The target is a GIY-YIG nuclease family protein from Planctomycetota.

Target sequence: MENSGIYFITCECFGAKFVKVGRSTDVASRRRELQCGCPFELVIEYVQPVDEEEAIMQERRYRAKLRSLLQRIQQADAWQLSASENLMPRWFPFVGEIEAHVLELKNEESPESSVATDQQAMLF

Starting binder sequence: SLEEIKEEIREILRNNYGDDAEEMIDLIDAYILSLPIRLGSLKNLPEPDPEAIEKIKEEEAEKLLEMLKEYVKENQ

Co-folded model of the target and the binder:
């Protein structure tokens, strides 16, 4: 597993899974730091290797993307944030389009899996 | 109220973990934020009702408060 770049760390809290996006040049060390204040086990789900300068911009892009996906999920479920929840959380529910997006990023690192998908698509 | 429960949670976390508490505080906010999404899949409410949703958030926050009190005690 890569240890430098953009990390996606997950946590399971009472059966509900969440994901955090960040950047680090030593992701294993970063996970240990985060674990100090968290009673739930943290798991490194995926690390995208990028240059340190690129990582700053890419982290912002991923975080903005996850915020937009969260808003779509909330709107589809007819749920609205109260005024007291004006700031978006730094942990996102690992469900629906958010989960799909992270998994899609992982699959882009393994293009060989697309061969099987192409075969299934030809059956339709 | 939900805000009173959340503030008590923050106090417990900050008193026991100092600056490290901020990540757990963020996680608890996310957990409460995600409740309508999770309840939507279990659906017992016919329409979004702000008062009912707020009450459920309070109940879940109280559950978290109880768990954190136990967690801190066991990990002292």

All structures and binding outcomes here are predictions drawn from modeled target–binder complexes, and none has been measured.

Step 1 makes the swaps A30->H/S34->R/I37->E in the binder's second helix, and the variant scores far below the starting design. Originally, A30 and S34 lie against the target's F18, A30 also meets W91, and I37 rests on I73. The variant has no reliable docked structure. Larger polar or charged side chains probably suit this greasy surface poorly, though no single swap can be blamed.

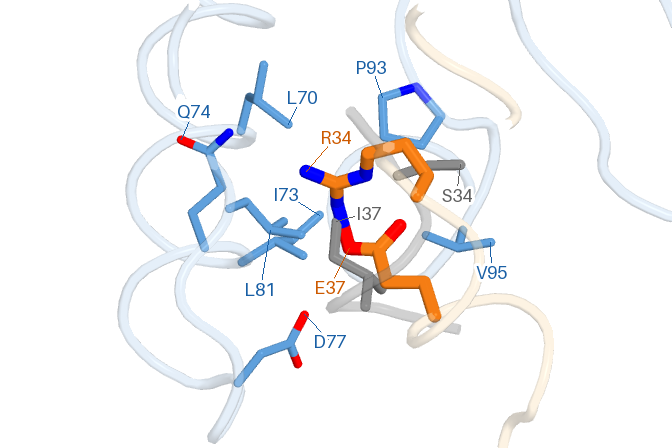
The swaps I37->E and S34->R near the target's L70, I73 and P93, with old side chains gray, new ones orange and target residues blue. Dashes in these pictures mark polar contacts in a single prediction; the text counts only contacts that most of the models share.

Step 2 tries L33->F/S34->P and ranks far worse than the start, which remains the running best. These neighbors in the second helix contact the target's L81 and F18 respectively, and after the swaps the model cannot place the binder with confidence. Proline lacks a backbone amide hydrogen and tends to disrupt a helix, making it the likelier culprit.

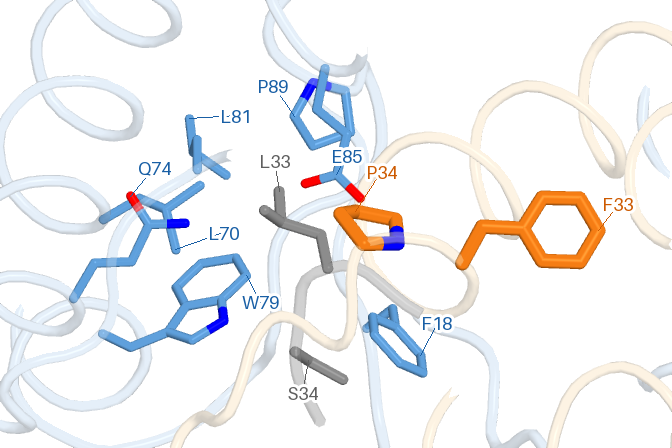
L33->F/S34->P laid onto the earlier design's pose, near the target's F18, W79 and L81.

With D20->L/E23->K, step 3 is less likely to bind, by the model. The binder's D20, in a loop, touches the target's C36, while E23, early in the second helix, forms a salt bridge with the target's K20. The new binding position is uncertain, but reversing the charge at 23 would plausibly turn that attraction into repulsion.

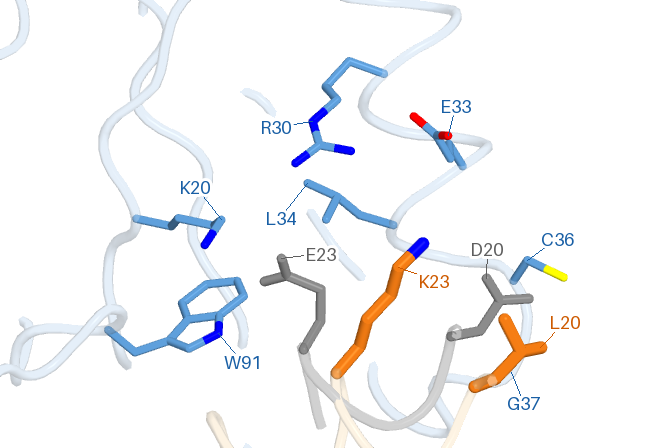
E23->K and D20->L near the target's K20, R30, L34 and C36.

Step 4, M24->R/I37->M/L68->P, scores far below the running best. The binder's M24 covers the target's loop from G37 to F40, I37 meets I73, and L68 in the third helix has no consistent target contact. No dependable complex emerges. Either a charge against that nonpolar loop or a proline inside the third helix could account for the loss.

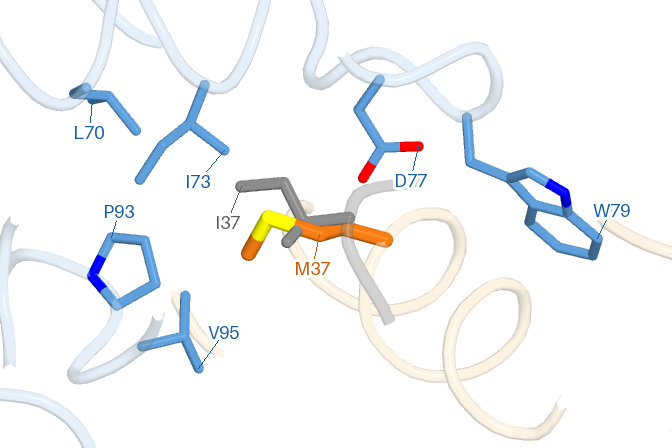
I37->M near the target's L70, I73 and W79.

The pair A30->F/Y31->F in step 5 ranks worse. The binder's A30 sits against the target's F18 and W91, and Y31 spreads over C13, F14, A16 and F18. The variant's placement is again unresolved. Position 30 may lack room for a ring, although the loss of the hydroxyl at 31 could also contribute.

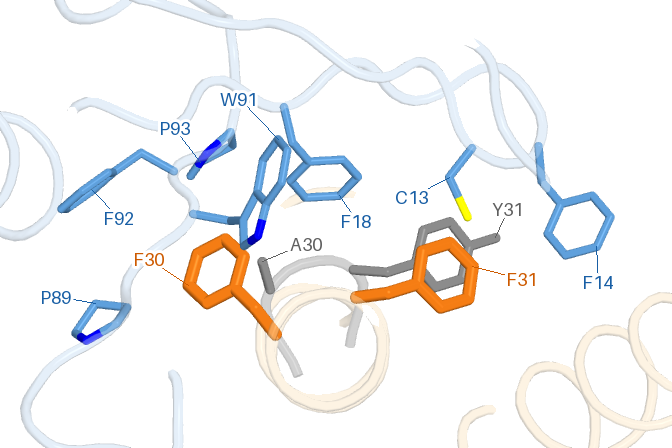
A30->F/Y31->F near the target's C13, F14, F18 and W91.

Step 6 makes the single swap L33->Y, which scores above the start and becomes the running best. Where leucine touched the target's L81, tyrosine lies against L70, P89 and P93 and makes a hydrogen bond to the backbone of W91. The gain belongs to this swap, probably because tyrosine offers both a broad face for nonpolar neighbors and a polar tip for the backbone.

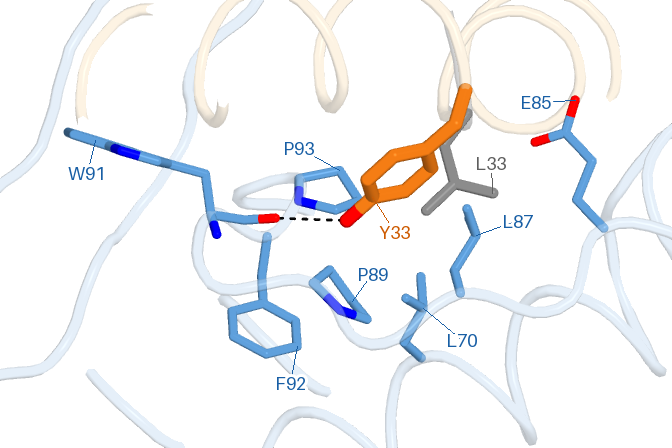
L33->Y among the target's L70, P89, W91 and P93.

Step 7 introduces L27->F/Y31->L in the second helix and ranks far worse than the running best. The binder's F27 keeps leucine's contacts with the target's C11, C13, F18 and W91 and adds F40, while L31 no longer reaches A16. The binder's Y33 also loses its hydrogen bond and its contact with P93. The altered shapes may shift the helix, so an added contact in one place can come at a cost elsewhere.

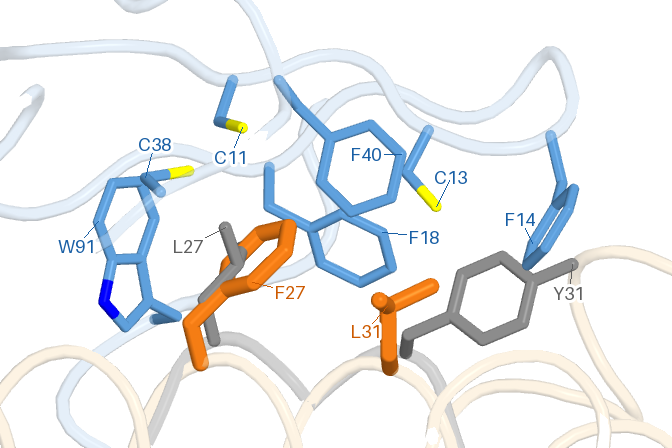
L27->F/Y31->L near the target's C11, C13, F18, F40 and W91.

Step 8, D26->E/K57->R, scores below the running best. The binder's E26 preserves the salt bridge to the target's R90. In the third helix, however, R57 gives up lysine's bridge to the target's E85 and only grazes L81. The binder's Y33 loses L70, P89 and its hydrogen bond. Both swaps conserve charge, so side-chain length and shape seem to matter too.

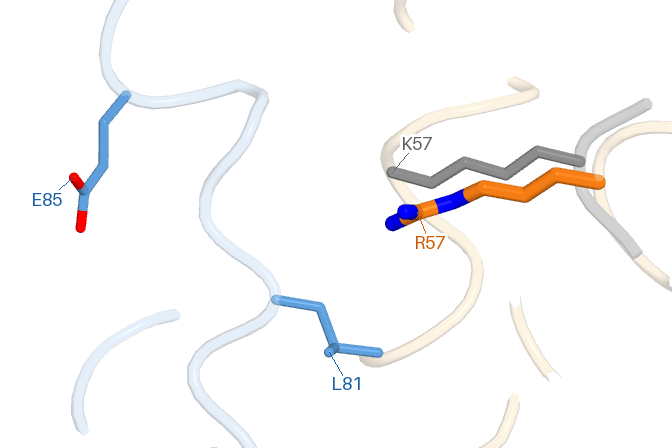
K57->R beside the target's L81 and E85.

In step 9, L64->F/M67->A makes a design far more likely to bind, by the model, and both swaps join Y33 in the running best. On the third helix, F64 keeps leucine's contacts with the target's F14 and F40 and reaches C13. The smaller A67 lets go of F14 but stays against P39 and F40. Shrinking one side chain may make room for the other, though their effects are not separated. The gain comes despite the loss of the binder's K57 salt bridge.

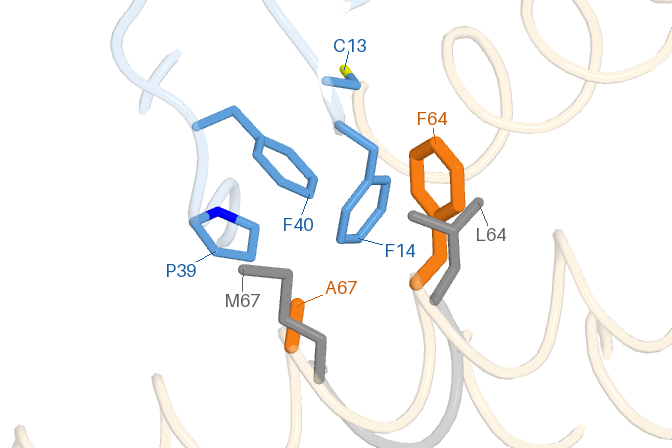
L64->F/M67->A near the target's C13, F14, P39 and F40.

Step 10 tests Y17->F/F64->L and scores far below the running best. In the first helix, F17 meets the target's C36 and G37 just as tyrosine did, while L64 loses C13. The binder's M24 also leaves the target's P39, and Y31 leaves A16. With alanine at 67 and methionine at 24, leucine may underfill this region, but the missing hydroxyl at 17 cannot be ruled out.

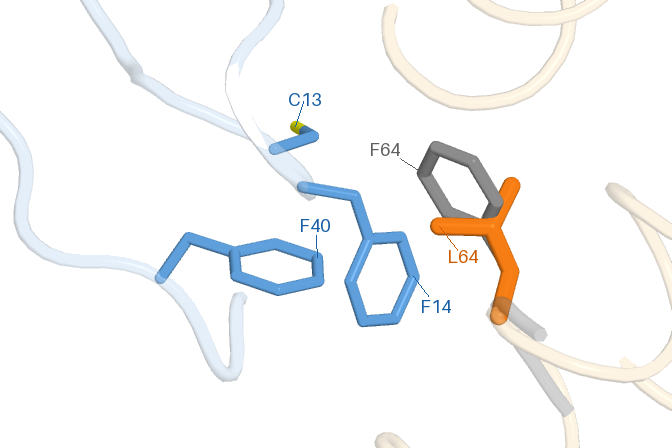
F64->L near the target's C13, F14 and F40.

Step 11 applies D20->A/M24->Y, and the result ranks far worse. The binder's D20 has no lasting target contact in the running best, and A20 only brushes the target's E33. Methionine at 24 lay on the target's C38 and P39, whereas tyrosine meets G37, C38 and W91. The binder's E23 loses its side-chain hydrogen bond to W91, and E47 comes off W79. These changes suggest that the binder shifts to accommodate the ring.

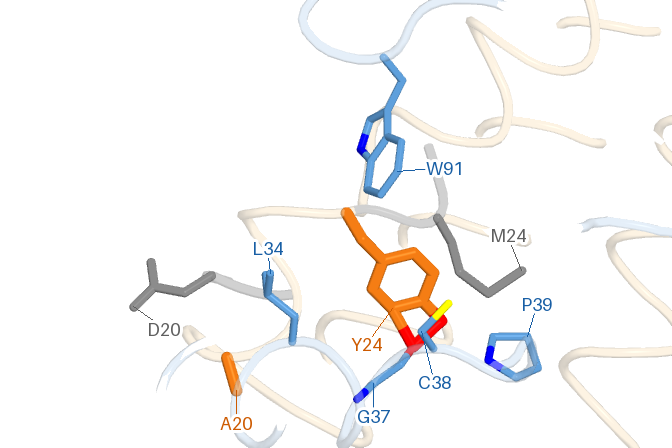
M24->Y/D20->A, with the old binder laid onto the new pose, near the target's G37, C38, P39 and W91.

Step 12 combines D20->A/M24->Y/F64->L and ranks better than the running best, so all three swaps are carried forward alongside Y33 and A67. The binder's A20 makes no steady contact. Y24 now covers the target's C38, P39 and F40, while L64 withdraws from C13 and F40 to touch only F14. The binder's E23 gains packing against the target's K20 and W91.

The only difference from step 11 is F64->L, so leucine is favored at 64 when A20 and Y24 are present. A reasonable inference is that rings at 24 and 64 compete for space near the target's F40. The value of a swap can depend on its neighbors.

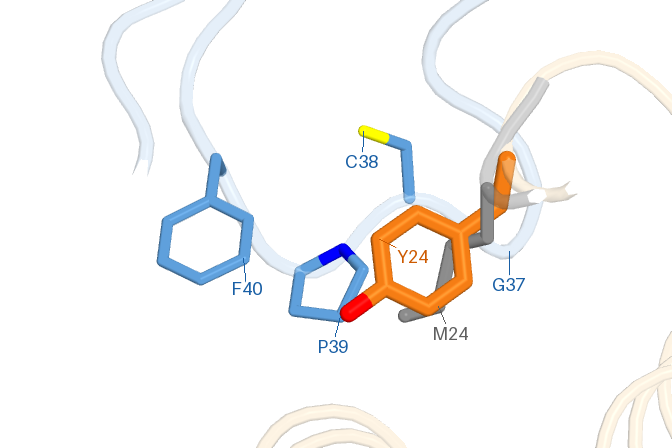
M24->Y beside the target's G37, C38, P39 and F40.

Step 13, Y31->F/E47->L, scores below the new running best. The binder's F31 retains the target's C13, A16 and F18 and adds F14. In the loop after the second helix, E47 had rested on the target's W79, Q80 and L81, with hydrogen bonds to the backbone of the latter two. Leucine keeps none of this, and its side chain cannot accept hydrogen bonds, so the loop swap is the more probable cause.

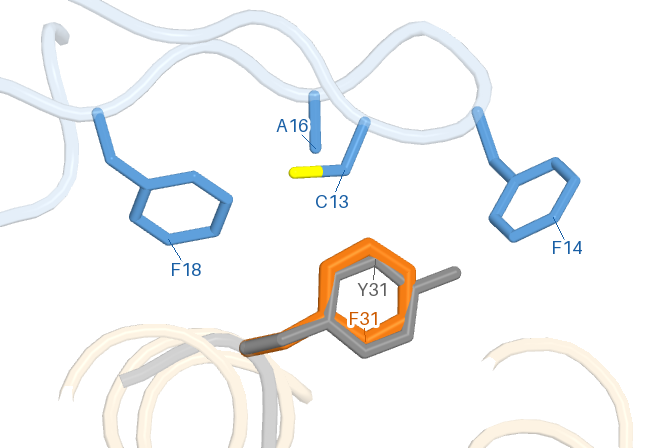
Y31->F near the target's C13, F14, A16 and F18.

With Y31->W/P36->K/E47->V, step 14 is far less likely to bind, by the model. The binder's W31 loses the target's A16, and K36 trades proline's contacts with W79 and S82 for L81. V47 holds only W79, without glutamate's hydrogen bonds. The binder's E23 also loses its hold on W91. Several parts of the interface change together, so the damage cannot be assigned to one swap.

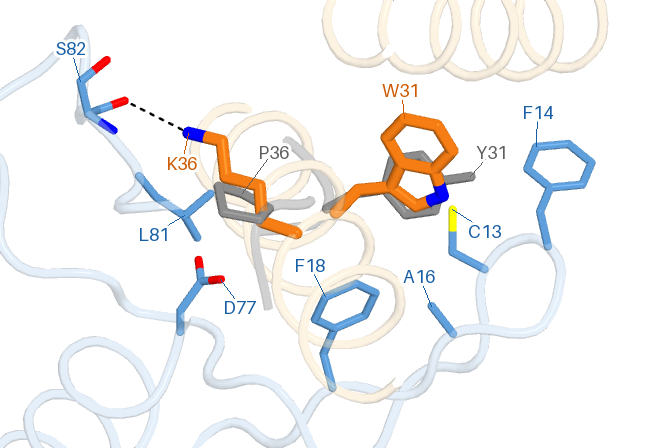
P36->K and Y31->W near the target's C13, A16, F18, L81 and S82.

Step 15 brings in L39->E/L64->K and ranks far worse. The binder's L39, in the second helix, rests on the target's W79, and L64 rests on F14. The model finds no trustworthy arrangement for the variant. Each swap puts a charge where leucine covered an aromatic ring, and stripping water from those charges is probably costly.

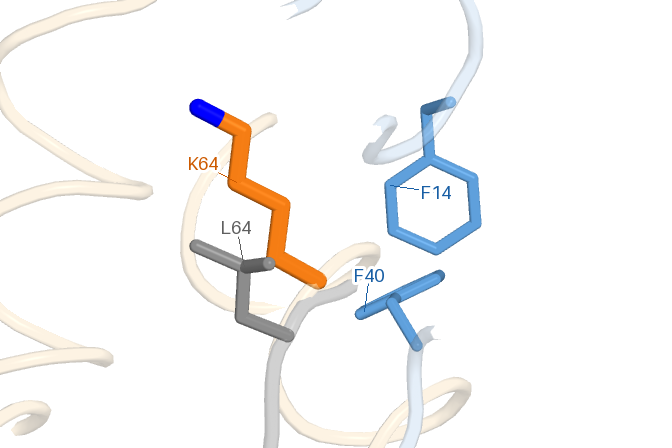
L64->K laid onto the earlier design's pose, near the target's F14 and F40.

The swaps Y31->H/L64->F in step 16 score below the running best. The binder's H31 makes a hydrogen bond to the backbone of the target's C13 and keeps F18, but gives up packing on C13 and A16. F64 regains C13 and F40, while the binder's E47 loses L81. The result fits the suspected crowding between Y24 and F64, though histidine's poorer coverage could equally explain it.

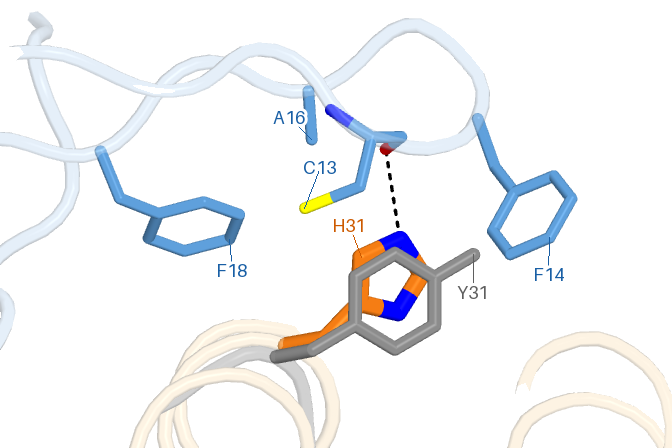
Y31->H near the target's C13, F14, A16 and F18.

Step 17 changes only L27->M and ranks worse. Methionine keeps the target's C11, C13 and W91 but loses F18. Elsewhere, the binder's E23 stops packing on W91 and E47 loses Q80. Both side chains are nonpolar, so leucine's branched shape probably fits this site better than a flexible, unbranched chain.

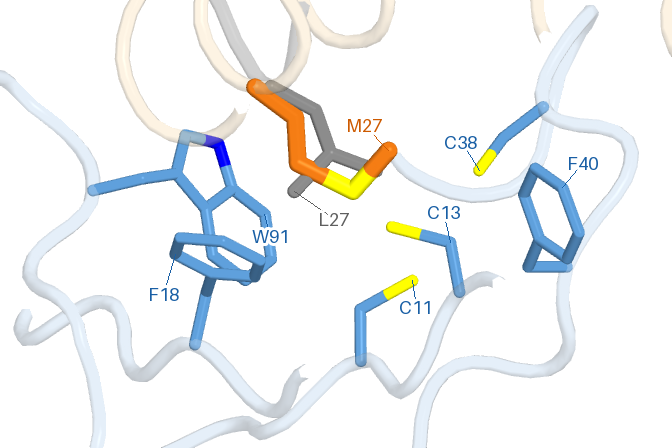
L27->M among the target's C11, C13, F18 and W91.

The best design overall is the one from step 12. It differs from the start by D20->A/M24->Y/L33->Y/M67->A, with position 64 back to leucine. It scores far above the starting design and has a confidently predicted interface.

Final binder sequence: SLEEIKEEIREILRNNYGDAAEEYIDLIDAYIYSLPIRLGSLKNLPEPDPEAIEKIKEEEAEKLLEALKEYVKENQ

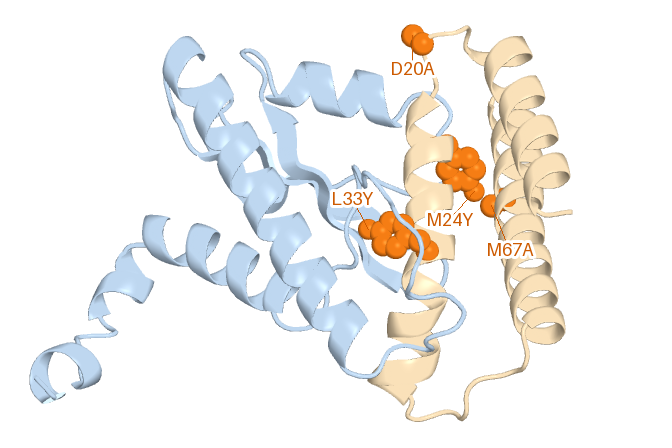
The whole final complex, with the target pale blue, the binder pale orange and the side chains that differ from the start as orange spheres.

The predictions favor a binder whose second helix lays closely fitted, mostly nonpolar side chains across the target. Leucine at binder position 27 suits the target's C11, C13, F18 and W91, with a small residue at 30 beside it and tyrosine at 31 over C13, A16 and F18. Tyrosine at 33 is the clearest single gain, combining packing on the target's L70, P89 and P93 with a hydrogen bond to the W91 backbone. Around the target's P39, F40 and F14, the favored binder combination is Y24, L64 and A67, with sizes chosen together.

At the edges, the preferred designs keep the binder's acidic E23 and D26 opposite the target's K20 and R90, and E47 against the backbone of Q80 and L81. They also keep the binder's P36 and L39 on the target's W79, and I37 on I73. Although mostly tested in combination, the changes to avoid appear to be charges on nonpolar patches, new prolines within helices, a reversed charge at 23, bulk at 30, nonpolar replacements at 47, and rings at both 24 and 64.